User: The target is thioredoxin from Haloplanus.

Target sequence: MTVRLLDFYADWCGPCDAQEPILEELLADYEGVELTKIDVDQDQDTANEYQVQSLPTVVVENDDGIVDRFVGVTQRPDIEDALQRAGV

Starting antibody Fv, numbered sequentially along each chain: VH: QVQLVESGGGVVQPGRSLRLSCAASGFTFRLYVMHWVRQAPGKGLEWVALITAFGNRKYYSDSVKGRFTISRDNSKNTLYLQLKSLRPDDTAVYYCVGLNLLEGGGLQNHWGQGTLVTVSS VL: DIQMTQSPSSLSASIGDRVTITCRASRHVDIFLNWYQHKPGRAPKLLIYEASNLEAGVPSRFSGSGSGTDFTFTISSLQPEDFATYYCQQLFSNPVAFGGGTKVDIK

Backbone model:
């Protein structure tokens, strides 16, 4: 079961700057979680596929699909709960 | 107690350089986007620069771009601003500002007391 | 870059008055707008974050509303300690930006 964390951002996005360290510190404690950063200005197809309309957006998914979606700067406990549900 | 303490201000001649420092304590400095904001005498607040938590992105106002450099040392909980090619209109109180979101969605916002830079001949 | 237009630039008011200040962004900033109080010789103080949320320890006479491009800050009943300059700031898009400020003076 591959667990992925998708971080949708843009260079102009001020709140995305706050989200980045939360994700990096969290994932230093987890093996087997794949972090994918998606610049919505350079990869609009992926942003559309995941229906991302606001930034930042964090998606937790596994081989069965999307487990949870977070819009806005999201703190570690909420992301950890989603990772556990995804099979971490 | 959260503290941001700026230092390094002073009186300098036009064309000279200064380095401002901001010592941080009482919060997890490495998780904060850090800013410099200044206020010239009789003027409003002007954003000067920001640096992301890991220092991988830096942004500058047009008024200082190419002359000022923001940096940070997360191991020392210190933010820096290098001011080069100073002009009289750079005269201002310079504030160190930390911005982050609190757990539960609140925005945490910390300001230092400011350090005065005076550029005059 | 996003321009923040704040109005009025100054106002005179009496204790007990309702004071309303507006801030307009040149482009959409969602709810990522803060309001600050600034008194001479002191650091700016955050009053309202994310357009409408009252910072801890700030009196309930202060409030904010709005989203997108149009934002309003209100003091419901002006107190003597409220004579200050007030600033909005957008944090949605880099570079971040302040409004021009509103000086609230005693009438």
């Amino acid at each position: 079961m591959t667990v992925r964390l998708l971080d949708f951002y843009a260079d102009w996005c001020g709140p995305c700057d706050a989200q980045e360290p939360i994700l990096e510190e969290l994932l230093a404690d987890y093996e087997g979680v794949e972090l994918t950063k998606i610049d919505v200005d350079q990869d609009q197809d992926t942003a559309n596929e995941y229906q991302v309309q606001s930034l930042p957006t964090v998606v937790v998914e596994n081989d069965d699909g999307i487990v949870d979606r977070f819009v806005g700067v999201t703190q570690r406990p909420d992301i950890e709960d989603a990772l556990q549900r995804a099979g971490v | 107690q959260v503290q941001l303490v700026e230092s390094g201000g002073g009186v300098v001649q036009p064309g000279r350089s200064l380095r401002l420092s901001c010592a941080a304590s009482g919060f997890t400095f490495r998780l904060y986007v850090m800013h410099w904001v200044r206020q010239a005498p009789g003027k409003g607040l002007e954003w000067v620069a920001l640096i992301t938590a890991f220092g991988n992105r830096k942004y500058y106002s047009d008024s200082v771009k190419g002359r000022f450099t923001i940096s940070r040392d997360n191991s020392k909980n210190t933010l820096y601003l290098q001011l080069k090619s100073l002009r009289p209109d750079d005269t201002a109180v310079y504030y160190c500002v930390g911005l982050n979101l609190l757990e539960g969605g609140g925005l945490q916002n910390h300001w230092g007391q400011g350090t005065l830079v005076t550029v005059s001949s | 870059d996003i321009q923040m237009t704040q109005s009025p630039s100054s106002l005179s008011a009496s204790i007990g008055d309702r004071v309303t200040i507006t801030c307009r962004a040149s482009r959409h900033v969602d709810i990522f707008l803060n309001w600050y109080q600034h008194k001479p010789g002191r650091a700016p103080k955050l009053l309202i974050y994310e357009a409408s949320n009252l910072e801890a320890g700030v009196p309930s006479r202060f409030s904010g509303s709005g989203s997108g491009t149009d934002f309003t800050f209100t003091i419901s009943s002006l107190q003597p300690e409220d004579f200050a300059t007030y600033y909005c700031q957008q944090l949605f898009s880099n570079p971040v930006a302040f409004g021009g400020g509103t000086k609230v003076d005693i009438k």

Expert: Every structure and binding effect here is inferred by computation, not observed in an experiment.

User: What does VH N56Y do to affinity?

Expert: It lowers predicted affinity. The edit puts a larger, aromatic side chain in CDR-H2, but neither design can be placed reliably on the target, so contacts offer no explanation. The starting design remains the template, the best design so far.

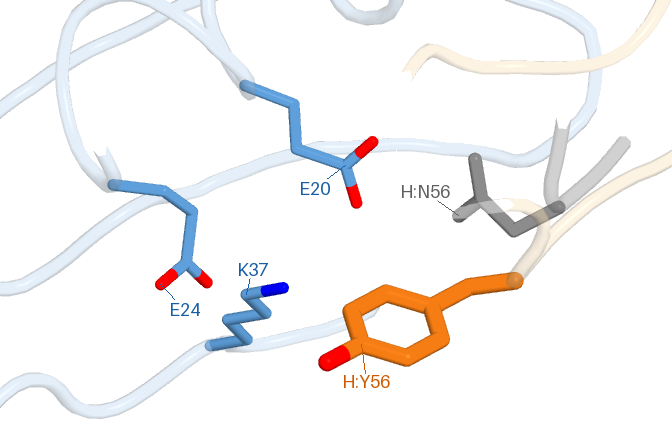
VH N56Y with target E20, E24 and K37, showing the old side chain in gray, the new in orange and target residues in blue. These views use one predicted model apiece and draw its polar contacts as dashes; the discussion ignores those that don't recur across predictions.

User: What does VL S93F do to binding?

Expert: It strengthens predicted binding, and this mutant becomes the template. A credible pose emerges, with VL F93 in CDR-L3 resting against target W12. Phenylalanine probably gives that loop tryptophan a broad nonpolar partner that serine cannot provide.

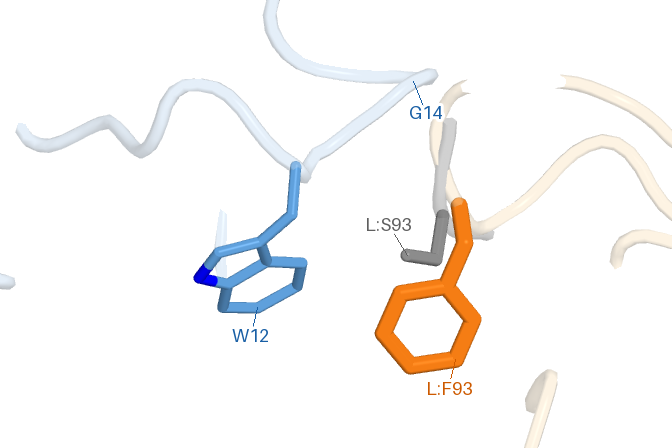
VL S93F with target W12 and G14.

User: Does VH A53F bind more tightly or more loosely than the template?

Expert: Far more loosely, by prediction. VH A53 in CDR-H2 sits against P21 in a target helix, and with phenylalanine the pose becomes uncertain. The space likely fits a methyl group but not a ring.

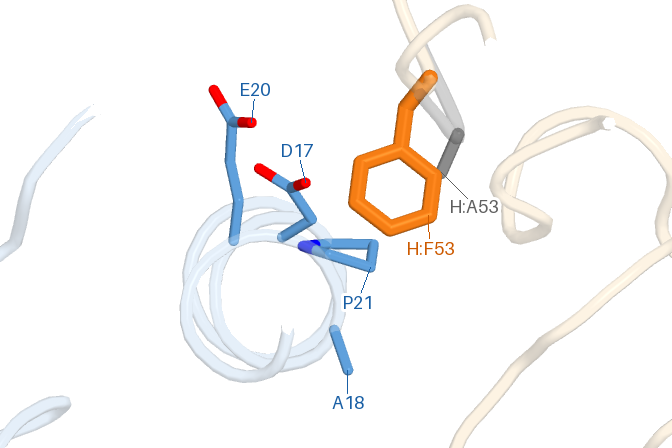
VH A53F with target D17, A18, E20 and P21.

User: Tighter or looser after VH R57Q + VH Y59F?

Expert: Looser, as modelled. VH R57 forms salt bridges with target D17 and E20, and VH Y59 hydrogen-bonds to the target D11 backbone. The mutant lacks both the charge and the hydroxyl and has no dependable pose, so either edit could be responsible.

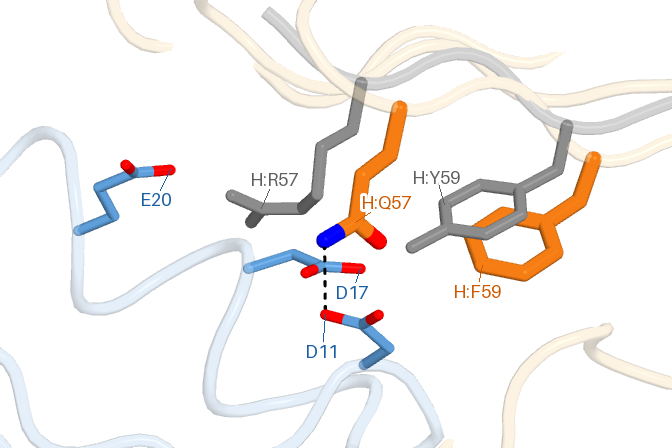
VH R57Q + VH Y59F with target D11, D17 and E20.

User: Any binding benefit from VH N56K + VL N94S?

Expert: None; it is a large predicted liability. VH N56 hydrogen-bonds to target E20, while VL N94 lies against target W12 and hydrogen-bonds to target D17 and the D11 and W12 backbones. The mutant cannot be placed with confidence. Serine may be too short to sustain that network, though the lysine could also contribute.

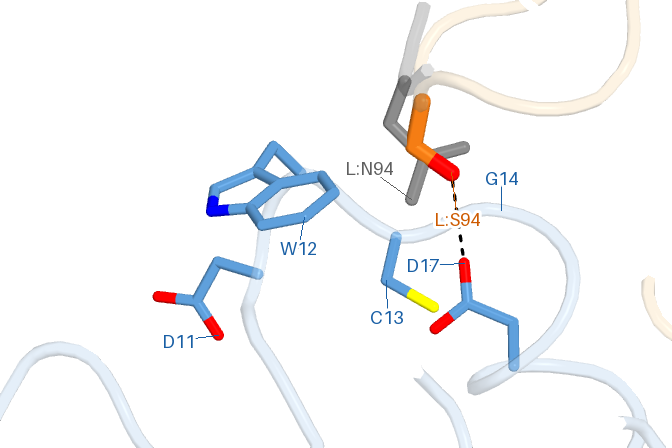
VL N94S with target D11, W12 and D17.

User: How does VH N109T + VL F92Y affect affinity?

Expert: It raises computed affinity, and both edits enter the template. VH 109 makes no lasting target contact in either form. VL Y92, like phenylalanine, packs against target W12 and P15 and shares a backbone hydrogen bond with target G14. These contacts leave the gain unexplained.

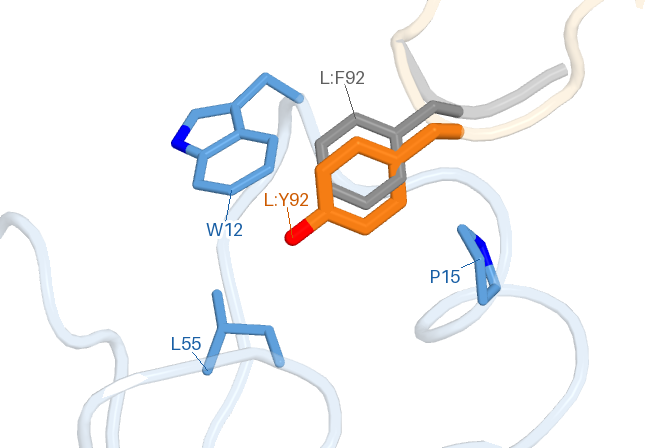
VL F92Y with target W12, P15 and L55.

User: What happens to binding with VH G106L + VL F32K?

Expert: It is predicted to weaken greatly. VL F32 in CDR-L1 covers target P15, which lysine only grazes, and VH 106 loses its faint touch on target Q75. VH L101 shifts from target A18, I22 and V73 to P15. New contacts with target E20 and E25 apparently cannot offset the disturbed nonpolar packing.

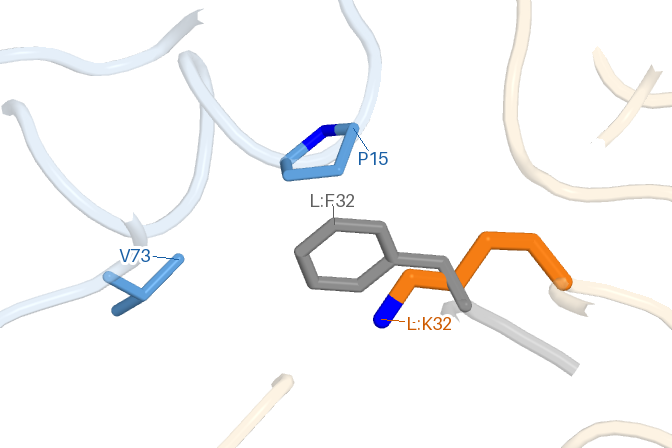
VL F32K with target P15 and V73.

User: Does VH Y59N + VL D30N hold the target more tightly or more loosely than the template?

Expert: Far more tightly in the predictions, making this the new template. VH 59 gives up its hydrogen bond to the target D11 backbone, VL N30 brushes target S54, and VL F32 now reaches target V73. Removing a negative charge may suit this acidic target, but neither edit can be credited separately.

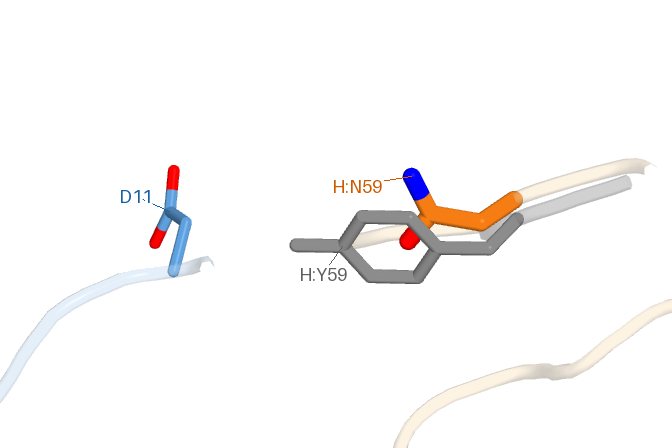
VH Y59N with target D11.

User: Tighter or looser after VL Y92F?

Expert: Neither, really, as computed, so the template keeps tyrosine. Its hydrogen bond to the target L55 backbone, present in the current template, disappears, while packing on target W12 and P15 and the backbone bond to G14 persist. The hydroxyl seems dispensable.

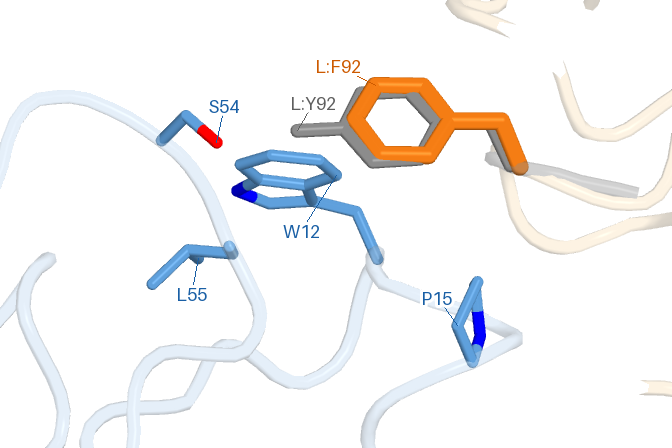
VL Y92F with target W12, P15 and L55.

User: Any benefit from VH G105V + VL F32N?

Expert: None; predicted binding falls sharply. VH 105 loses a marginal contact with target Q75. The small, polar VL N32 hardly reaches target P15 and leaves V73. VH L101 also comes off target I22, and VH L107 off target P15, suggesting that the surrounding packing loosens despite new contacts elsewhere.

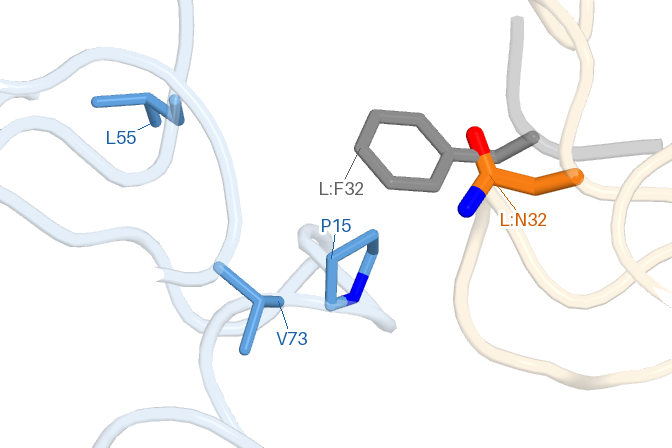
VL F32N with target P15, L55 and V73.

User: What does VH G104Y do to affinity?

Expert: Nothing meaningful; predicted affinity holds steady and the template stands. This CDR-H3 glycine only skims target Q75, and tyrosine finds no stable partner. VH E103 gains contact with target P77, without evident benefit.

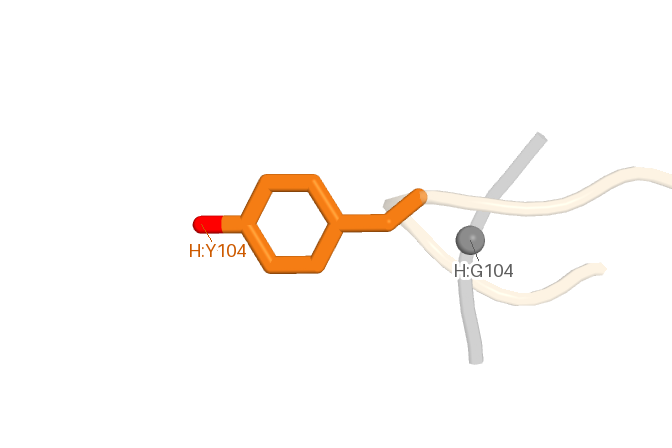
VH G104Y, with no target residue near enough to draw.

User: What does VH N56D + VL F32N do to binding?

Expert: It weakens modelled binding severely. VH N56 has no persistent contact in this template, and aspartate puts a negative charge near target E20. VL N32 again surrenders most packing on target P15 and V73, and VH R57 loses its salt bridge to target D11. Repulsion and lost packing may both contribute.

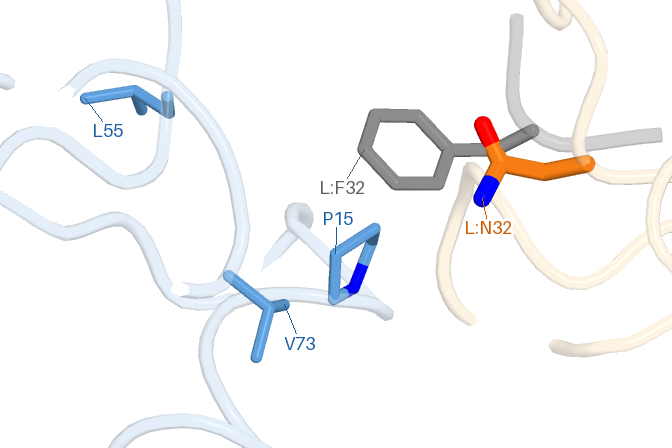
VL F32N with target P15, L55 and V73.

User: Is VH L31P + VL F32D a tighter or looser binder than the template?

Expert: A much looser one, by prediction. VH L31 in CDR-H1 lies against target P21 and E25, whereas proline just grazes P21. VL D32 scarcely meets target P15 and leaves V73. A carboxylate probably suits that nonpolar patch poorly, but both edits remove packing.

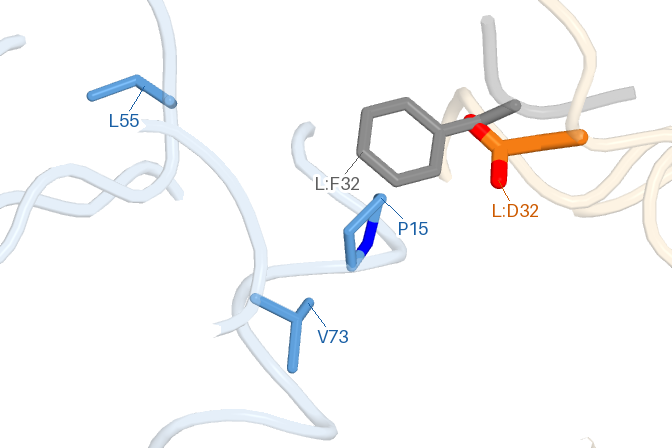
VL F32D with target P15, L55 and V73.

User: Tighter or looser after VL F32K alone?

Expert: Far looser, as computed. Lysine still lies against target P15 but misses V73, while VH L101 leaves target I22 and VH L107 leaves target P15. This mutant isolates VL 32, suggesting that its ring both covers the patch and supports neighbouring CDR-H3 packing.

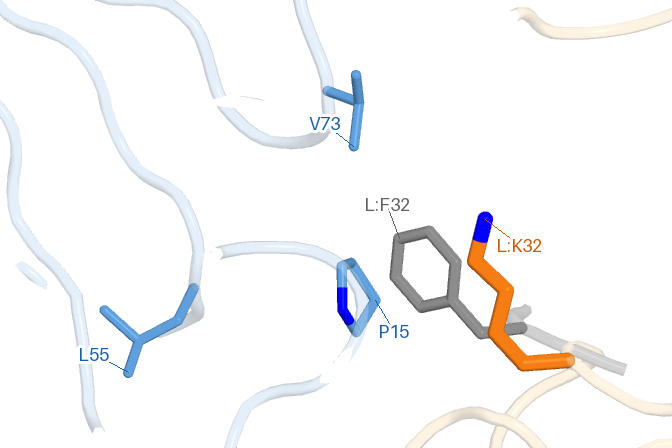
VL F32K with target P15, L55 and V73.

User: Any binding benefit from VH L101V + VH G106L?

Expert: No predicted benefit and no harm, so neither edit is kept. VH V101 drops target A18 and Q19, retains I22 and V73, and packs against Q75 while keeping its backbone bond there. VH L106 loses glycine's faint contacts. VH L107 picks up target V73 as VL F32 releases it, which may compensate.

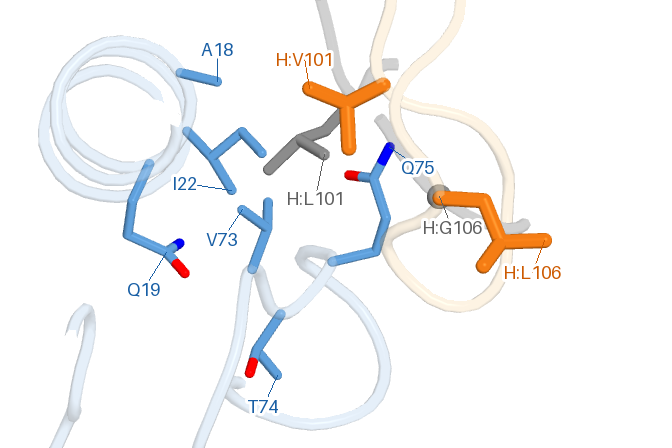
VH L101V + VH G106L with target A18, Q19, I22, V73 and Q75.

User: What does VH Y32V + VH G105V do to affinity?

Expert: It raises expected affinity, and this mutant becomes the template. VH 32 has no steady target partner before or after, and VH 105 still only brushes target Q75. VH E103 gains packing on target P77, but that also happens with the neutral VH G104Y, so the cause is unclear.

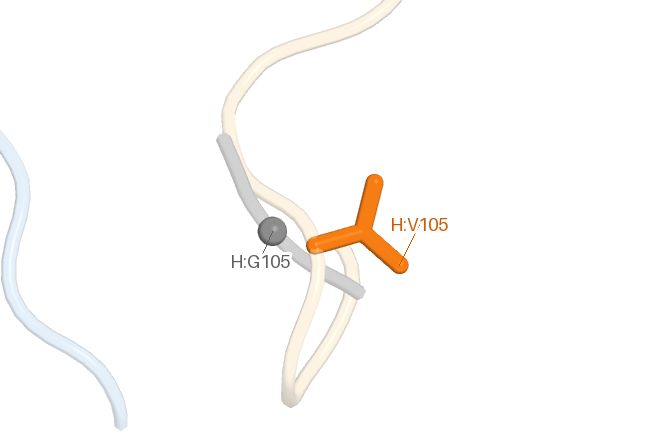
VH G105V, with no target residue near enough to draw.

User: How does VH R57K + VH E103R change binding?

Expert: It weakens predicted binding. VH K57 keeps the salt bridge to target D17 but trades the one to D11 for a hydrogen bond to its backbone. VH R103 leaves target P77, and hydrogen bonds from VH L102 to target Q75 and VL N94 to target D11 vanish. Arginine at VH 57 may span the acids better, though the edits are not separated.

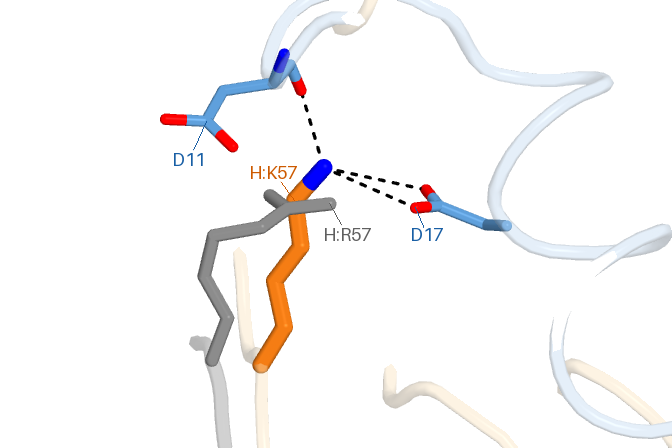
VH R57K with target D11 and D17.

User: Does VH L102Q + VH L107Y bind more tightly or more loosely than the template?

Expert: More loosely, in the predictions. VH Y107 keeps target P15 and adds A18, but VH Q102 loses the backbone hydrogen bond to target Q75. Since glutamine has the same backbone, the loop probably shifts, and either edit could cause that.

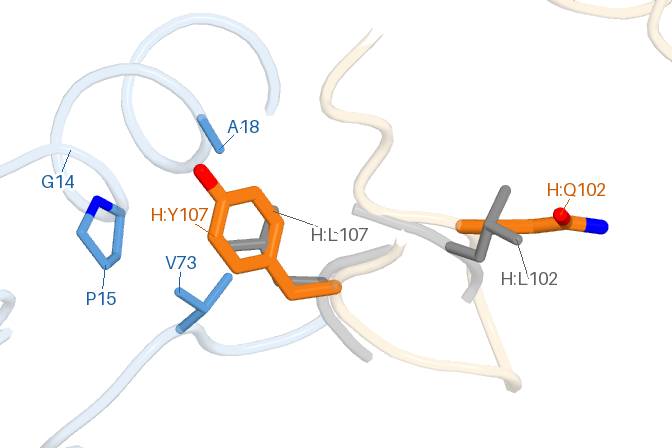
VH L102Q + VH L107Y with target P15, A18 and V73.

User: Which design comes out best, and what does this target want?

Expert: The best carries VH Y32V + Y59N + G105V + N109T and VL D30N + F92Y + S93F. It has a confidently modelled interface and is predicted to bind far better than the start.

Final sequence: VH: QVQLVESGGGVVQPGRSLRLSCAASGFTFRLVVMHWVRQAPGKGLEWVALITAFGNRKNYSDSVKGRFTISRDNSKNTLYLQLKSLRPDDTAVYYCVGLNLLEGVGLQTHWGQGTLVTVSS VL: DIQMTQSPSSLSASIGDRVTITCRASRHVNIFLNWYQHKPGRAPKLLIYEASNLEAGVPSRFSGSGSGTDFTFTISSLQPEDFATYYCQQLYFNPVAFGGGTKVDIK

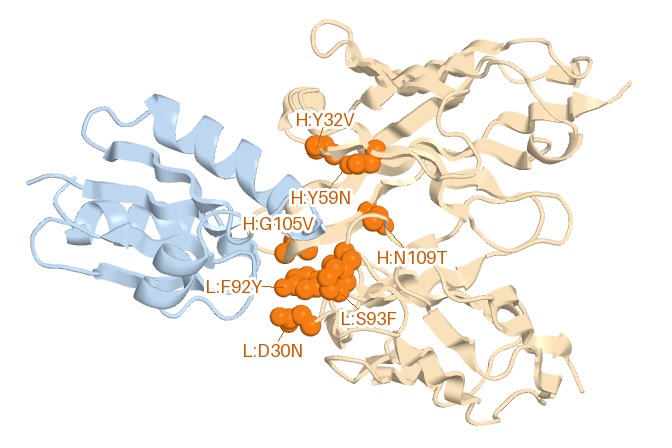
The final complex, with the target pale blue, the binder pale orange and side chains that differ from the start as orange spheres.

The predictions favor aromatic rings at VL 32, 92 and 93 over the nonpolar surface of target W12, P15 and V73. Single edits support phenylalanine at VL 32 and 93, while VL 92 accepts phenylalanine or tyrosine. Aliphatic side chains at VH 101 and 107 complete that packing, and the CDR-H3 backbone hydrogen-bonds to Q75 on the target's strand.

At the acidic target D11 and D17, they favor VH R57 for salt bridges and VL N94 for hydrogen bonds, though that evidence comes from paired edits. Against the target helix around P21, they favor a small VH A53, flanked in the model by nonpolar VH L31 and F54.

They argue against polar or charged residues at VL 32 and a bulky ring at VH 53. Less certainly, they disfavor replacing VH N56, placing proline at VH 31 or disturbing the backbone bond from VH L102 to target Q75.